The binder covers a face of RnfH, a protein from Cereibacter sphaeroides, where several strands and their adjoining loops present aromatic rings, charged side chains and backbone groups available for hydrogen bonding.

Target sequence: MIVGVAYAKPTVQVWKHVDVPEGTSAREAIERSGLLAQFPEIDLEVNKVGIFGAICPLDRTLAEGDRVEIYRPIHPEAELLEKKR

Starting binder, 83 residues: MSARERAEALRAKLERAIERLLVEVKKYPGPKAGLYYSIGENMLFRVDTIPELGLSDEEELRAYQEAEAAFDAFMREFRRDFQ

Backbone model:
């Protein structure tokens, strides 16, 4: 089945399609997507994930056409204050 | 109005509403506000990518209607937590 995995930042937005077996979890789909390597700041013990704005556990079984979204815990004002020097 | 015109109007309405949420959520401190901001960013990204799905005009309208429903449910949670 094909599922999506998405990660959005103010300047970067990524949406990957992943071919996975039926019964694949949100965690497994994220791991297969390559996003963890592409964005090393993602930590699934910290970042919440969800489907279409509804937070779900990492062991949530996916359905055909689901898009898993990886959310950032950082307040936008805190992100601005962390300006690189 | 045709399905195409209805979809375009709904897209514009949703983009504006989600952008207003992103401004409003900044008023609140803490990691929960950060999470809601991130969810809103993802909703906007999903709305912006609906045209890439290769849908018919009627299917695209339904996709925006589903996005509106998801946004409305999210707004009820936001208001419960912060208002």
């Amino acid at each position: 089945m094909i599922v999506g995995v998405a990660y959005a930042k103010p300047t970067v937005q990524v949406w990957k399609h992943v071919d996975v077996p039926e019964g694949t979890s949100a965690r497994e789909a994220i791991e297969r997507s390559g996003l963890l390597a592409q964005f090393p700041e993602i930590d699934l013990e910290v970042n919440k994930v969800g489907i279409f704005g509804a937070i779900c556990p990492l062991d949530r079984t996916l359905a055909e056409g689901d898009r898993v979204e990886i959310y950032r815990p950082i307040h936008p004002e805190a992100e601005l204050l962390e300006k690189k020097r | 109005m045709s399905a195409r015109e209805r979809a375009e109007a709904l897209r514009a309405k949703l983009e504006r509403a989600i952008e207003r949420l992103l401004v409003e959520v900044k008023k609140y401190p803490g990691p929960k506000a950060g999470l809601y901001y991130s969810i809103g960013e993802n909703m906007l990204f999903r709305v912006d990518t609906i045209p890439e799905l290769g849908l018919s005009d009627e299917e695209e309208l339904r996709a925006y209607q589903e996005a509106e429903a998801a946004f409305d449910a999210f707004m009820r949670e936001f208001r419960r937590d912060f208002q």

The binder's second helix supplies most of the initial contacts. Its L35, S38, I39 and N42 gather around target Y71, while its F45, T49 and L53 meet target W15. From the third helix, A67 and A70 rest against target F52. All structures and effects here come from a model that predicts and rates interfaces, and none is experimentally confirmed. Mutations always refer to the binder.

## Mutant 1

E41Q, N42L and A70H together bring a large predicted loss. Originally, N42 lies against target E69 and Y71, and A70 against target F52. The mutant cannot be placed reliably, so the damage cannot be traced to one mutation.

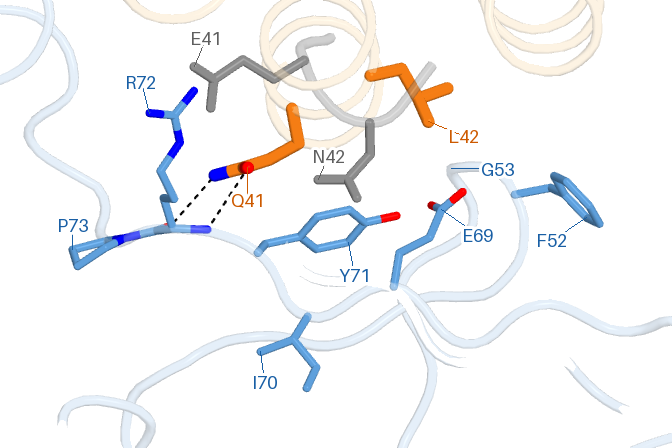
N42L and E41Q near target E69, Y71 and R72, with old side chains gray, new ones orange and target residues blue. Throughout, dashed lines are the polar contacts of just the one model drawn; some don't hold up in repeat predictions, and the text doesn't count them.

## Mutant 2

With K26S and A70V, predicted binding is essentially unchanged. Serine gives up the lysine's contact with target P76, while valine keeps the alanine's contact with target F52. Elsewhere, binder R46 gains a salt bridge to target E69, but other contacts lapse.

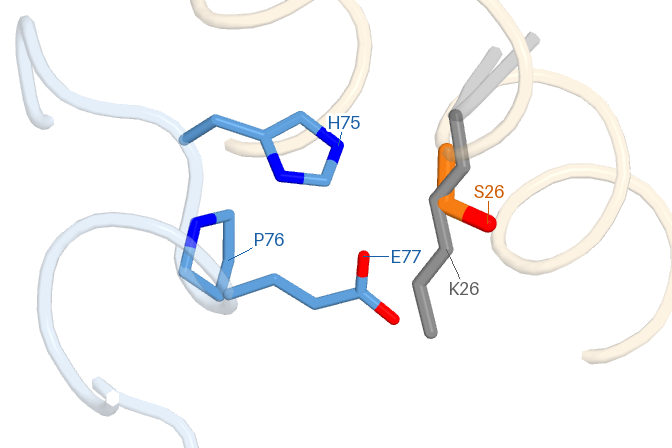
K26S beside target H75, P76 and E77.

## Mutant 3

G30T with Y37V comes out about level in the prediction. Position 30 still only grazes target H75, and valine loses the tyrosine's contact with target P76. That contact appears dispensable, although new ones around target I74 may compensate.

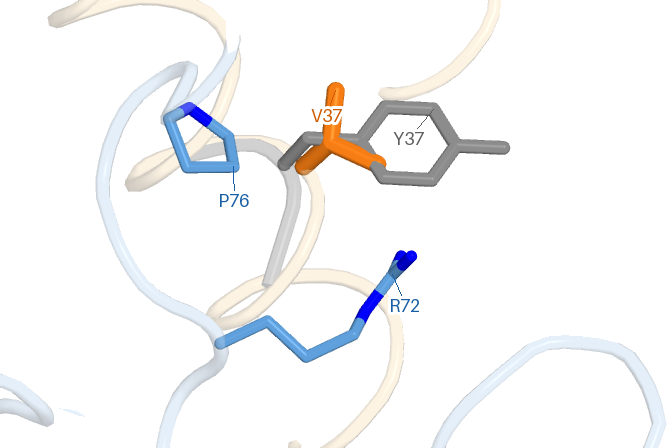
Y37V with target R72 and P76.

## Mutant 4

R46W alone makes predicted affinity much lower. The arginine lies against target F52 and R67, despite sharing the latter's charge. Tryptophan would remove that repulsion, yet no dependable binding arrangement emerges, perhaps because its rigid double ring does not fit.

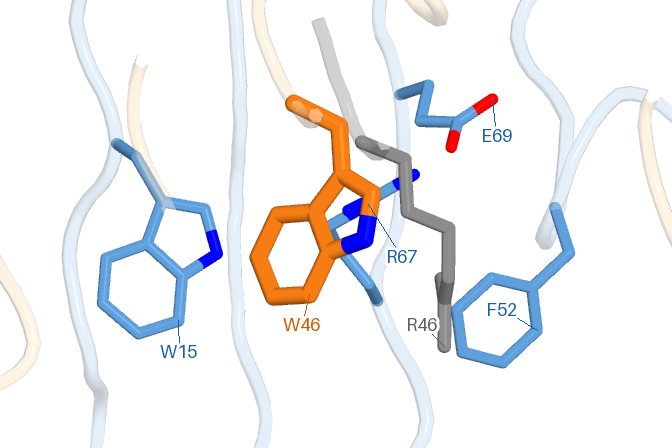
R46W among target W15, F52, R67 and E69.

## Mutant 5

The combination of N42H, L53E and E66R outperforms the starting design in silico and becomes the best design so far. Histidine keeps the asparagine's contacts with target E69 and Y71, extends to target A6, Y7 and A8, and hydrogen-bonds to the backbone of target I70. Its ring thus spans two strands.

Binder E53 stays against target W15 and adds a salt bridge to target R67, while binder R66 settles against target F52. Any of the three mutations could contribute.

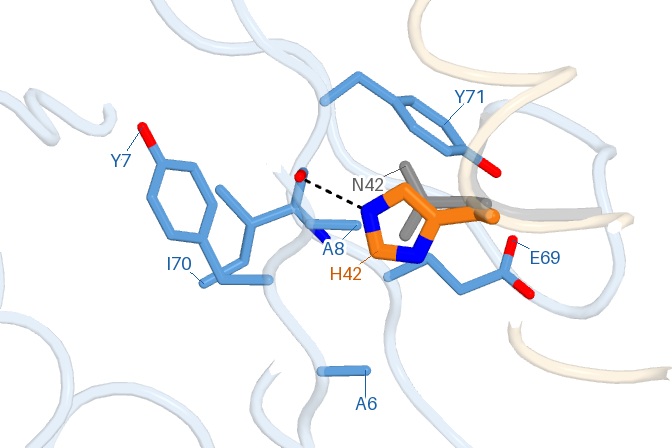
N42H with target A6, Y7, A8, E69, I70 and Y71.

## Mutant 6

Adding P29K and E41W makes no appreciable predicted difference. Lysine forms a new salt bridge with target E77, while tryptophan trades the glutamate's bridge to target R72 for contact with target P10. The effects may cancel, and neither mutation is kept.

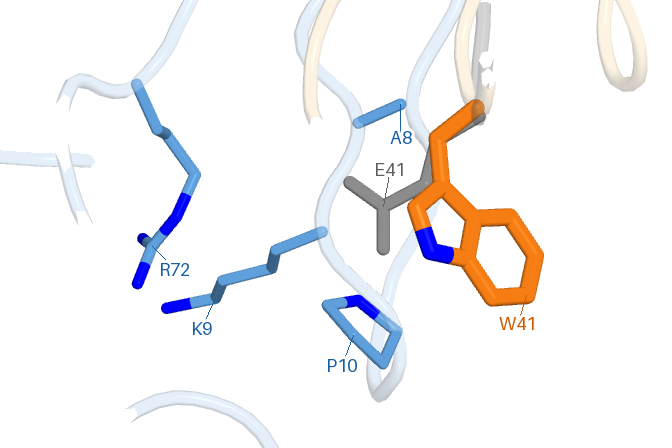
E41W near target A8, K9, P10 and R72.

## Mutant 7

P31E and S38N leave predicted affinity about where it was. The binder shifts, and its E31 meets target I74. Asparagine preserves the serine's hydrogen bond to the backbone of target R72 and adds one to that of target A8, suggesting that another small polar residue can serve here.

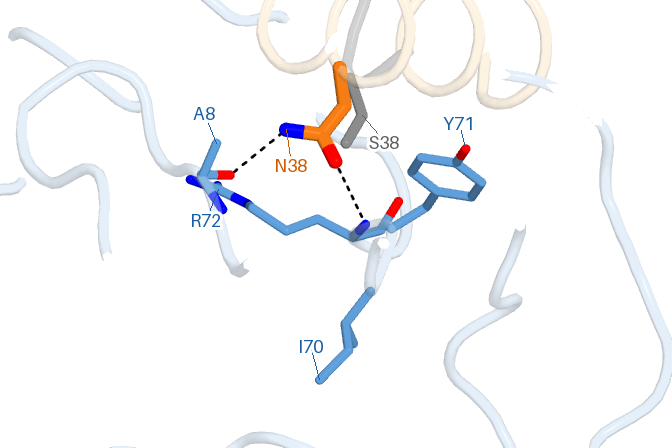
S38N with target A8, I70, Y71 and R72.

## Mutant 8

R46H with E52Q roughly matches the best design so far in silico. Histidine retains contact with target F52 and R67, shedding both the repulsion from R67 and the salt bridge to target E69, a plausibly even exchange. Glutamine only brushes target W15.

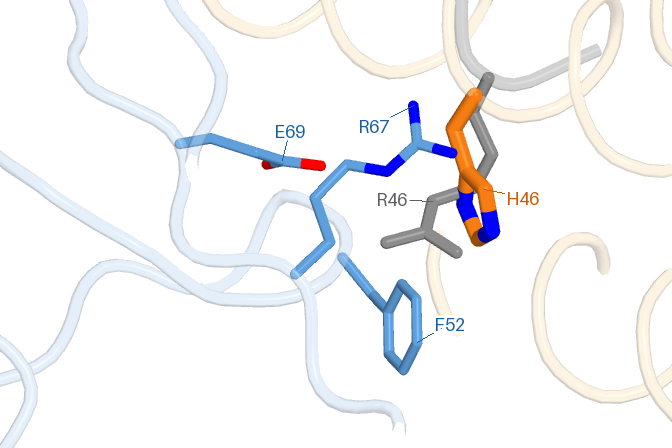
R46H beside target F52, R67 and E69.

## Mutant 9

Predicted binding is unchanged by R66K. Lysine lies against target F52 as arginine does, and both offer a long, flexible, positively charged side chain, so the guanidinium group seems unnecessary.

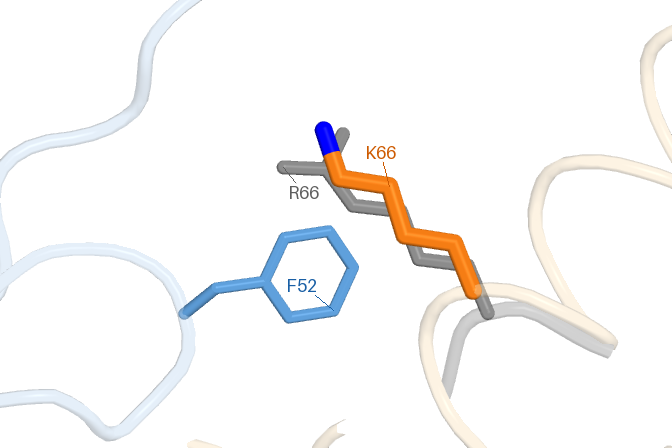
R66K beside target F52.

## Mutant 10

I39R, E41A and R46E are jointly neutral in the prediction. Binder R39 stays against target Y71 and hydrogen-bonds to the backbone of target G53, while alanine forfeits the salt bridge to target R72. Binder E46 still touches target F52 and R67 but faces a like charge in target E69. The original charge pairs appear replaceable in this combination.

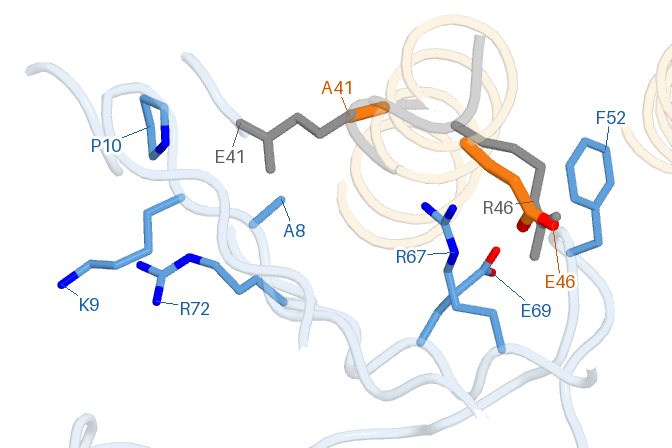
R46E and E41A with target P10, F52, R67, E69 and R72.

## Mutant 11

A67V yields a slight predicted gain and is carried forward. In the best design so far, the alanine scarcely reaches target F52. Valine's extra methyl groups meet the ring, probably filling a small hydrophobic gap.

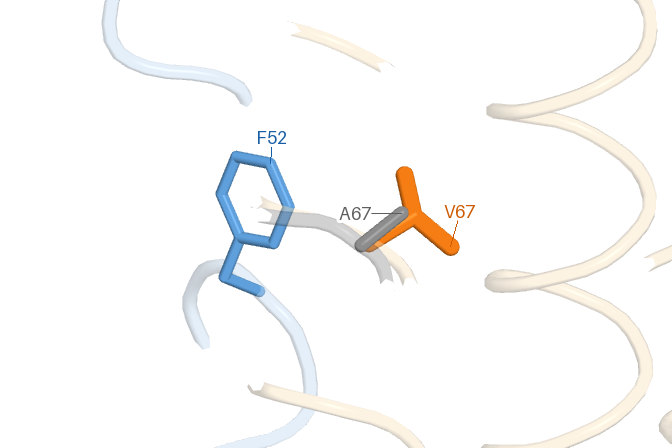
A67V beside target F52.

## Mutant 12

S38W with R46N falls far behind in the prediction. Serine sits against target Y71 and bonds to the backbone of target R72, while arginine pairs with target E69. The mutant has no trustworthy placement. Crowding by tryptophan is plausible, but its effect cannot be separated from that of R46N.

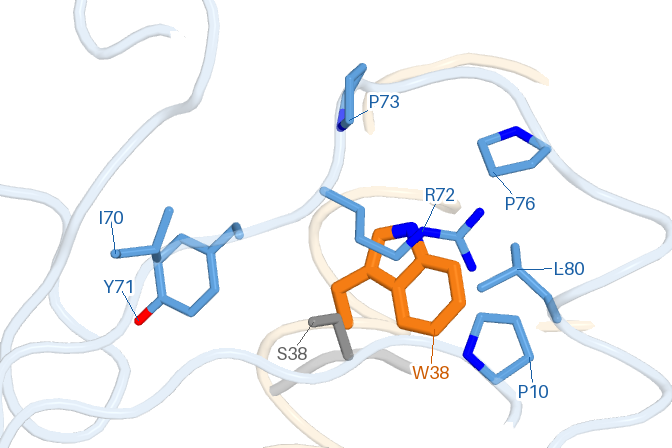
S38W among target P10, I70, Y71, R72 and P73.

## Mutant 13

Predicted binding is sharply reduced by H42N, E53M and R66E. Asparagine keeps target E69 and Y71 but loses the histidine's reach to target A6, Y7 and A8 and its bond to target I70. Methionine maintains contact with target W15, whereas glutamate largely withdraws from target F52. The two reversions, at 42 and 66, are the likelier causes.

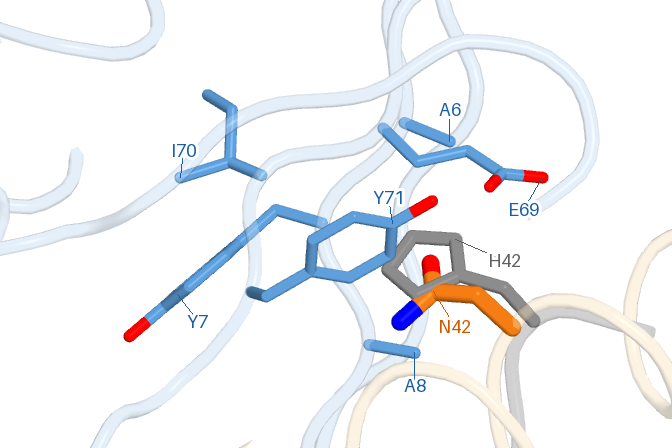
H42N with target A6, Y7, A8, E69, I70 and Y71.

## Mutant 14

With Y37Q and E53V, predicted affinity is higher, and both join the best design so far. Glutamine hydrogen-bonds to target R72, which the tyrosine only skims, while valine makes less contact with target W15 than glutamate does.

Elsewhere, binder P31 forms a backbone-to-backbone hydrogen bond with target H75, and binder K32 and L35 meet target I74. Closer engagement of this target loop may explain the gain, though neither mutation is tested alone.

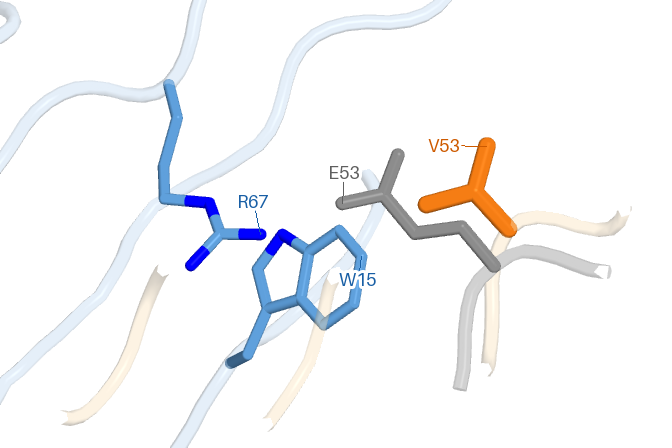
E53V near target W15 and R67.

## Mutant 15

R66F underperforms by a wide margin in silico. Phenylalanine touches target F52 just as arginine does, so the local contacts do not explain the result. Farther away, binder P31 and K32 lose their hold on target H75 and I74, which may reflect a change in how the binder sits.

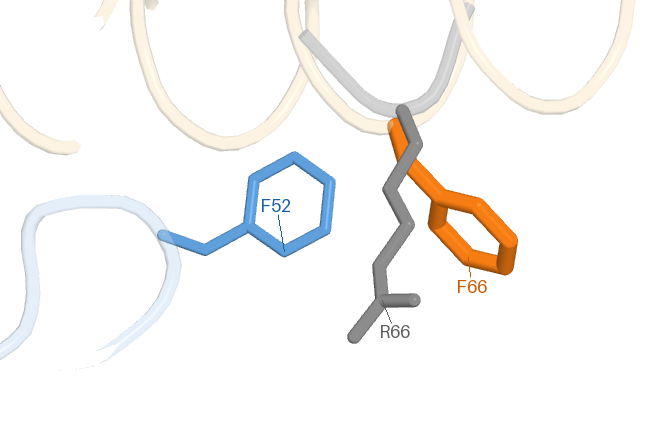
R66F beside target F52.

## Mutant 16

H42M produces a large predicted loss. Methionine lies against the same target residues, but cannot reproduce the histidine's hydrogen bonds, which by now reach the backbones of target A8 and I70. Bonds from binder Q37 and S38 to the target R72 side chain also disappear. Filling this site is apparently insufficient without suitable polar atoms.

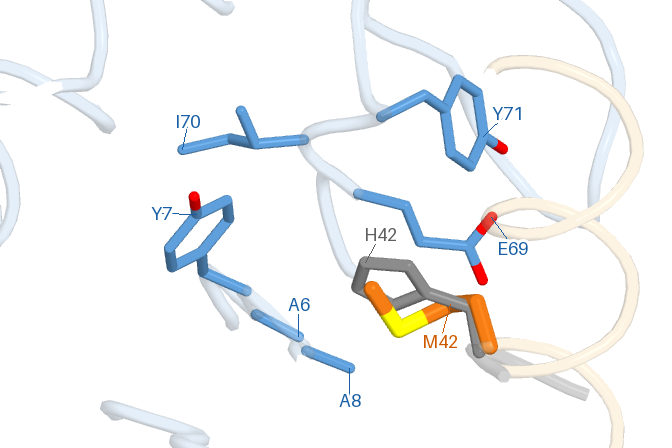
H42M with target A6, Y7, A8, E69, I70 and Y71.

## Mutant 17

After F45Q, predicted affinity is far lower. Phenylalanine nestles among target A8, Q13, V14 and W15, whereas with glutamine the binder's position becomes uncertain. A flexible, polar amide is probably a poor substitute for the ring's broad nonpolar face.

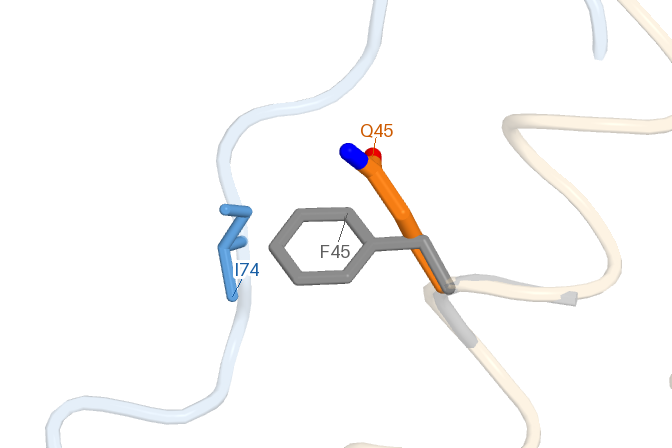
F45Q with target I74, the old binder superimposed on the new pose.

## Mutant 18

V53M and R66A bring neither a predicted gain nor a loss. Methionine restores fuller contact with target W15, and even alanine at 66 touches target F52. Positive charge there appears optional, unless methionine compensates for its removal.

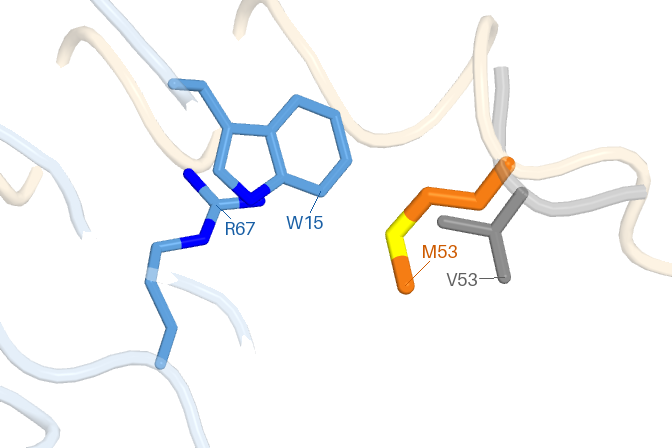
V53M near target W15 and R67.

## Mutant 19

S38N, H42L and V67A come out far behind in the prediction, with no reliable complex to inspect. Asparagine at 38 is tolerated in mutant 7, and valine at 67 adds only a little in mutant 11. Suspicion therefore falls on leucine, whose side chain cannot bond to the backbones of target A8 and I70.

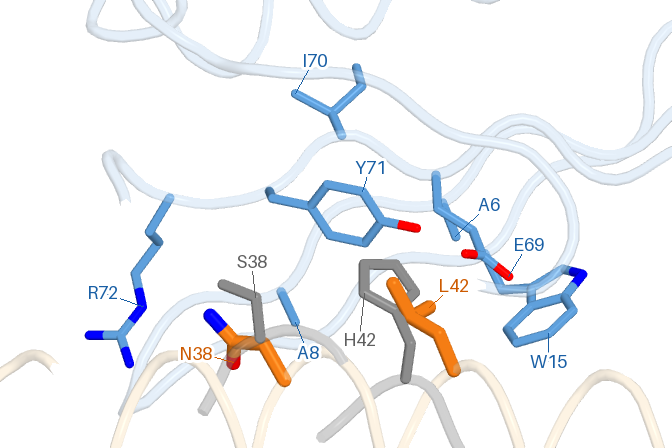
H42L and S38N among target A8, E69, I70, Y71 and R72.

## The final design

The best design overall is mutant 14, which carries Y37Q, N42H, L53V, E66R and A67V relative to the start. Its predicted binding is much improved, and its interface is modelled with confidence.

Final sequence: MSARERAEALRAKLERAIERLLVEVKKYPGPKAGLYQSIGEHMLFRVDTIPEVGLSDEEELRAYQRVEAAFDAFMREFRRDFQ

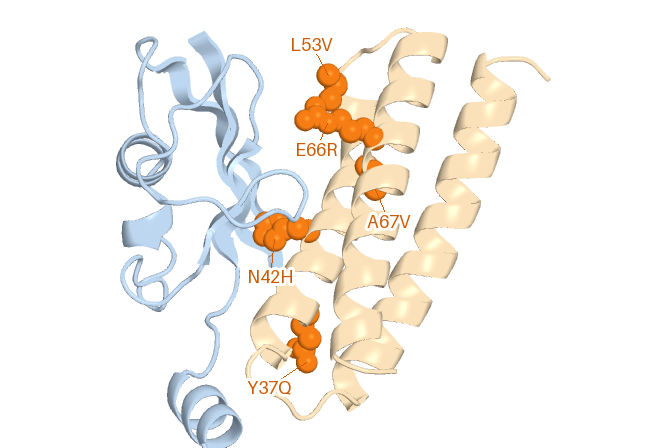
The final complex, with the target pale blue, the binder pale orange and side chains that differ from the start as orange spheres.

The predictions favor a helix that combines close packing with hydrogen bonds to the target's backbone. The clearest preferences are histidine at binder position 42, bonding to target A8 and I70, and phenylalanine at 45, against target V14 and W15. A small polar residue at 38 suits the backbone of target R72. Glutamine at 37 reaches that arginine's side chain, though its benefit is seen only alongside valine at 53. On the third helix, valine at 67 adds a slight advantage beside target F52.

Binder positions 41, 46, 53 and 66 accept several chemistries, and no individual salt bridge appears essential. The predictions disfavor nonpolar replacements at 42, glutamine at 45, tryptophan at 46, phenylalanine at 66 and, less certainly, bulk at 38. Although this target surface is rich in aromatic rings, adding large aromatic side chains to the binder brings no predicted gain at any position tried.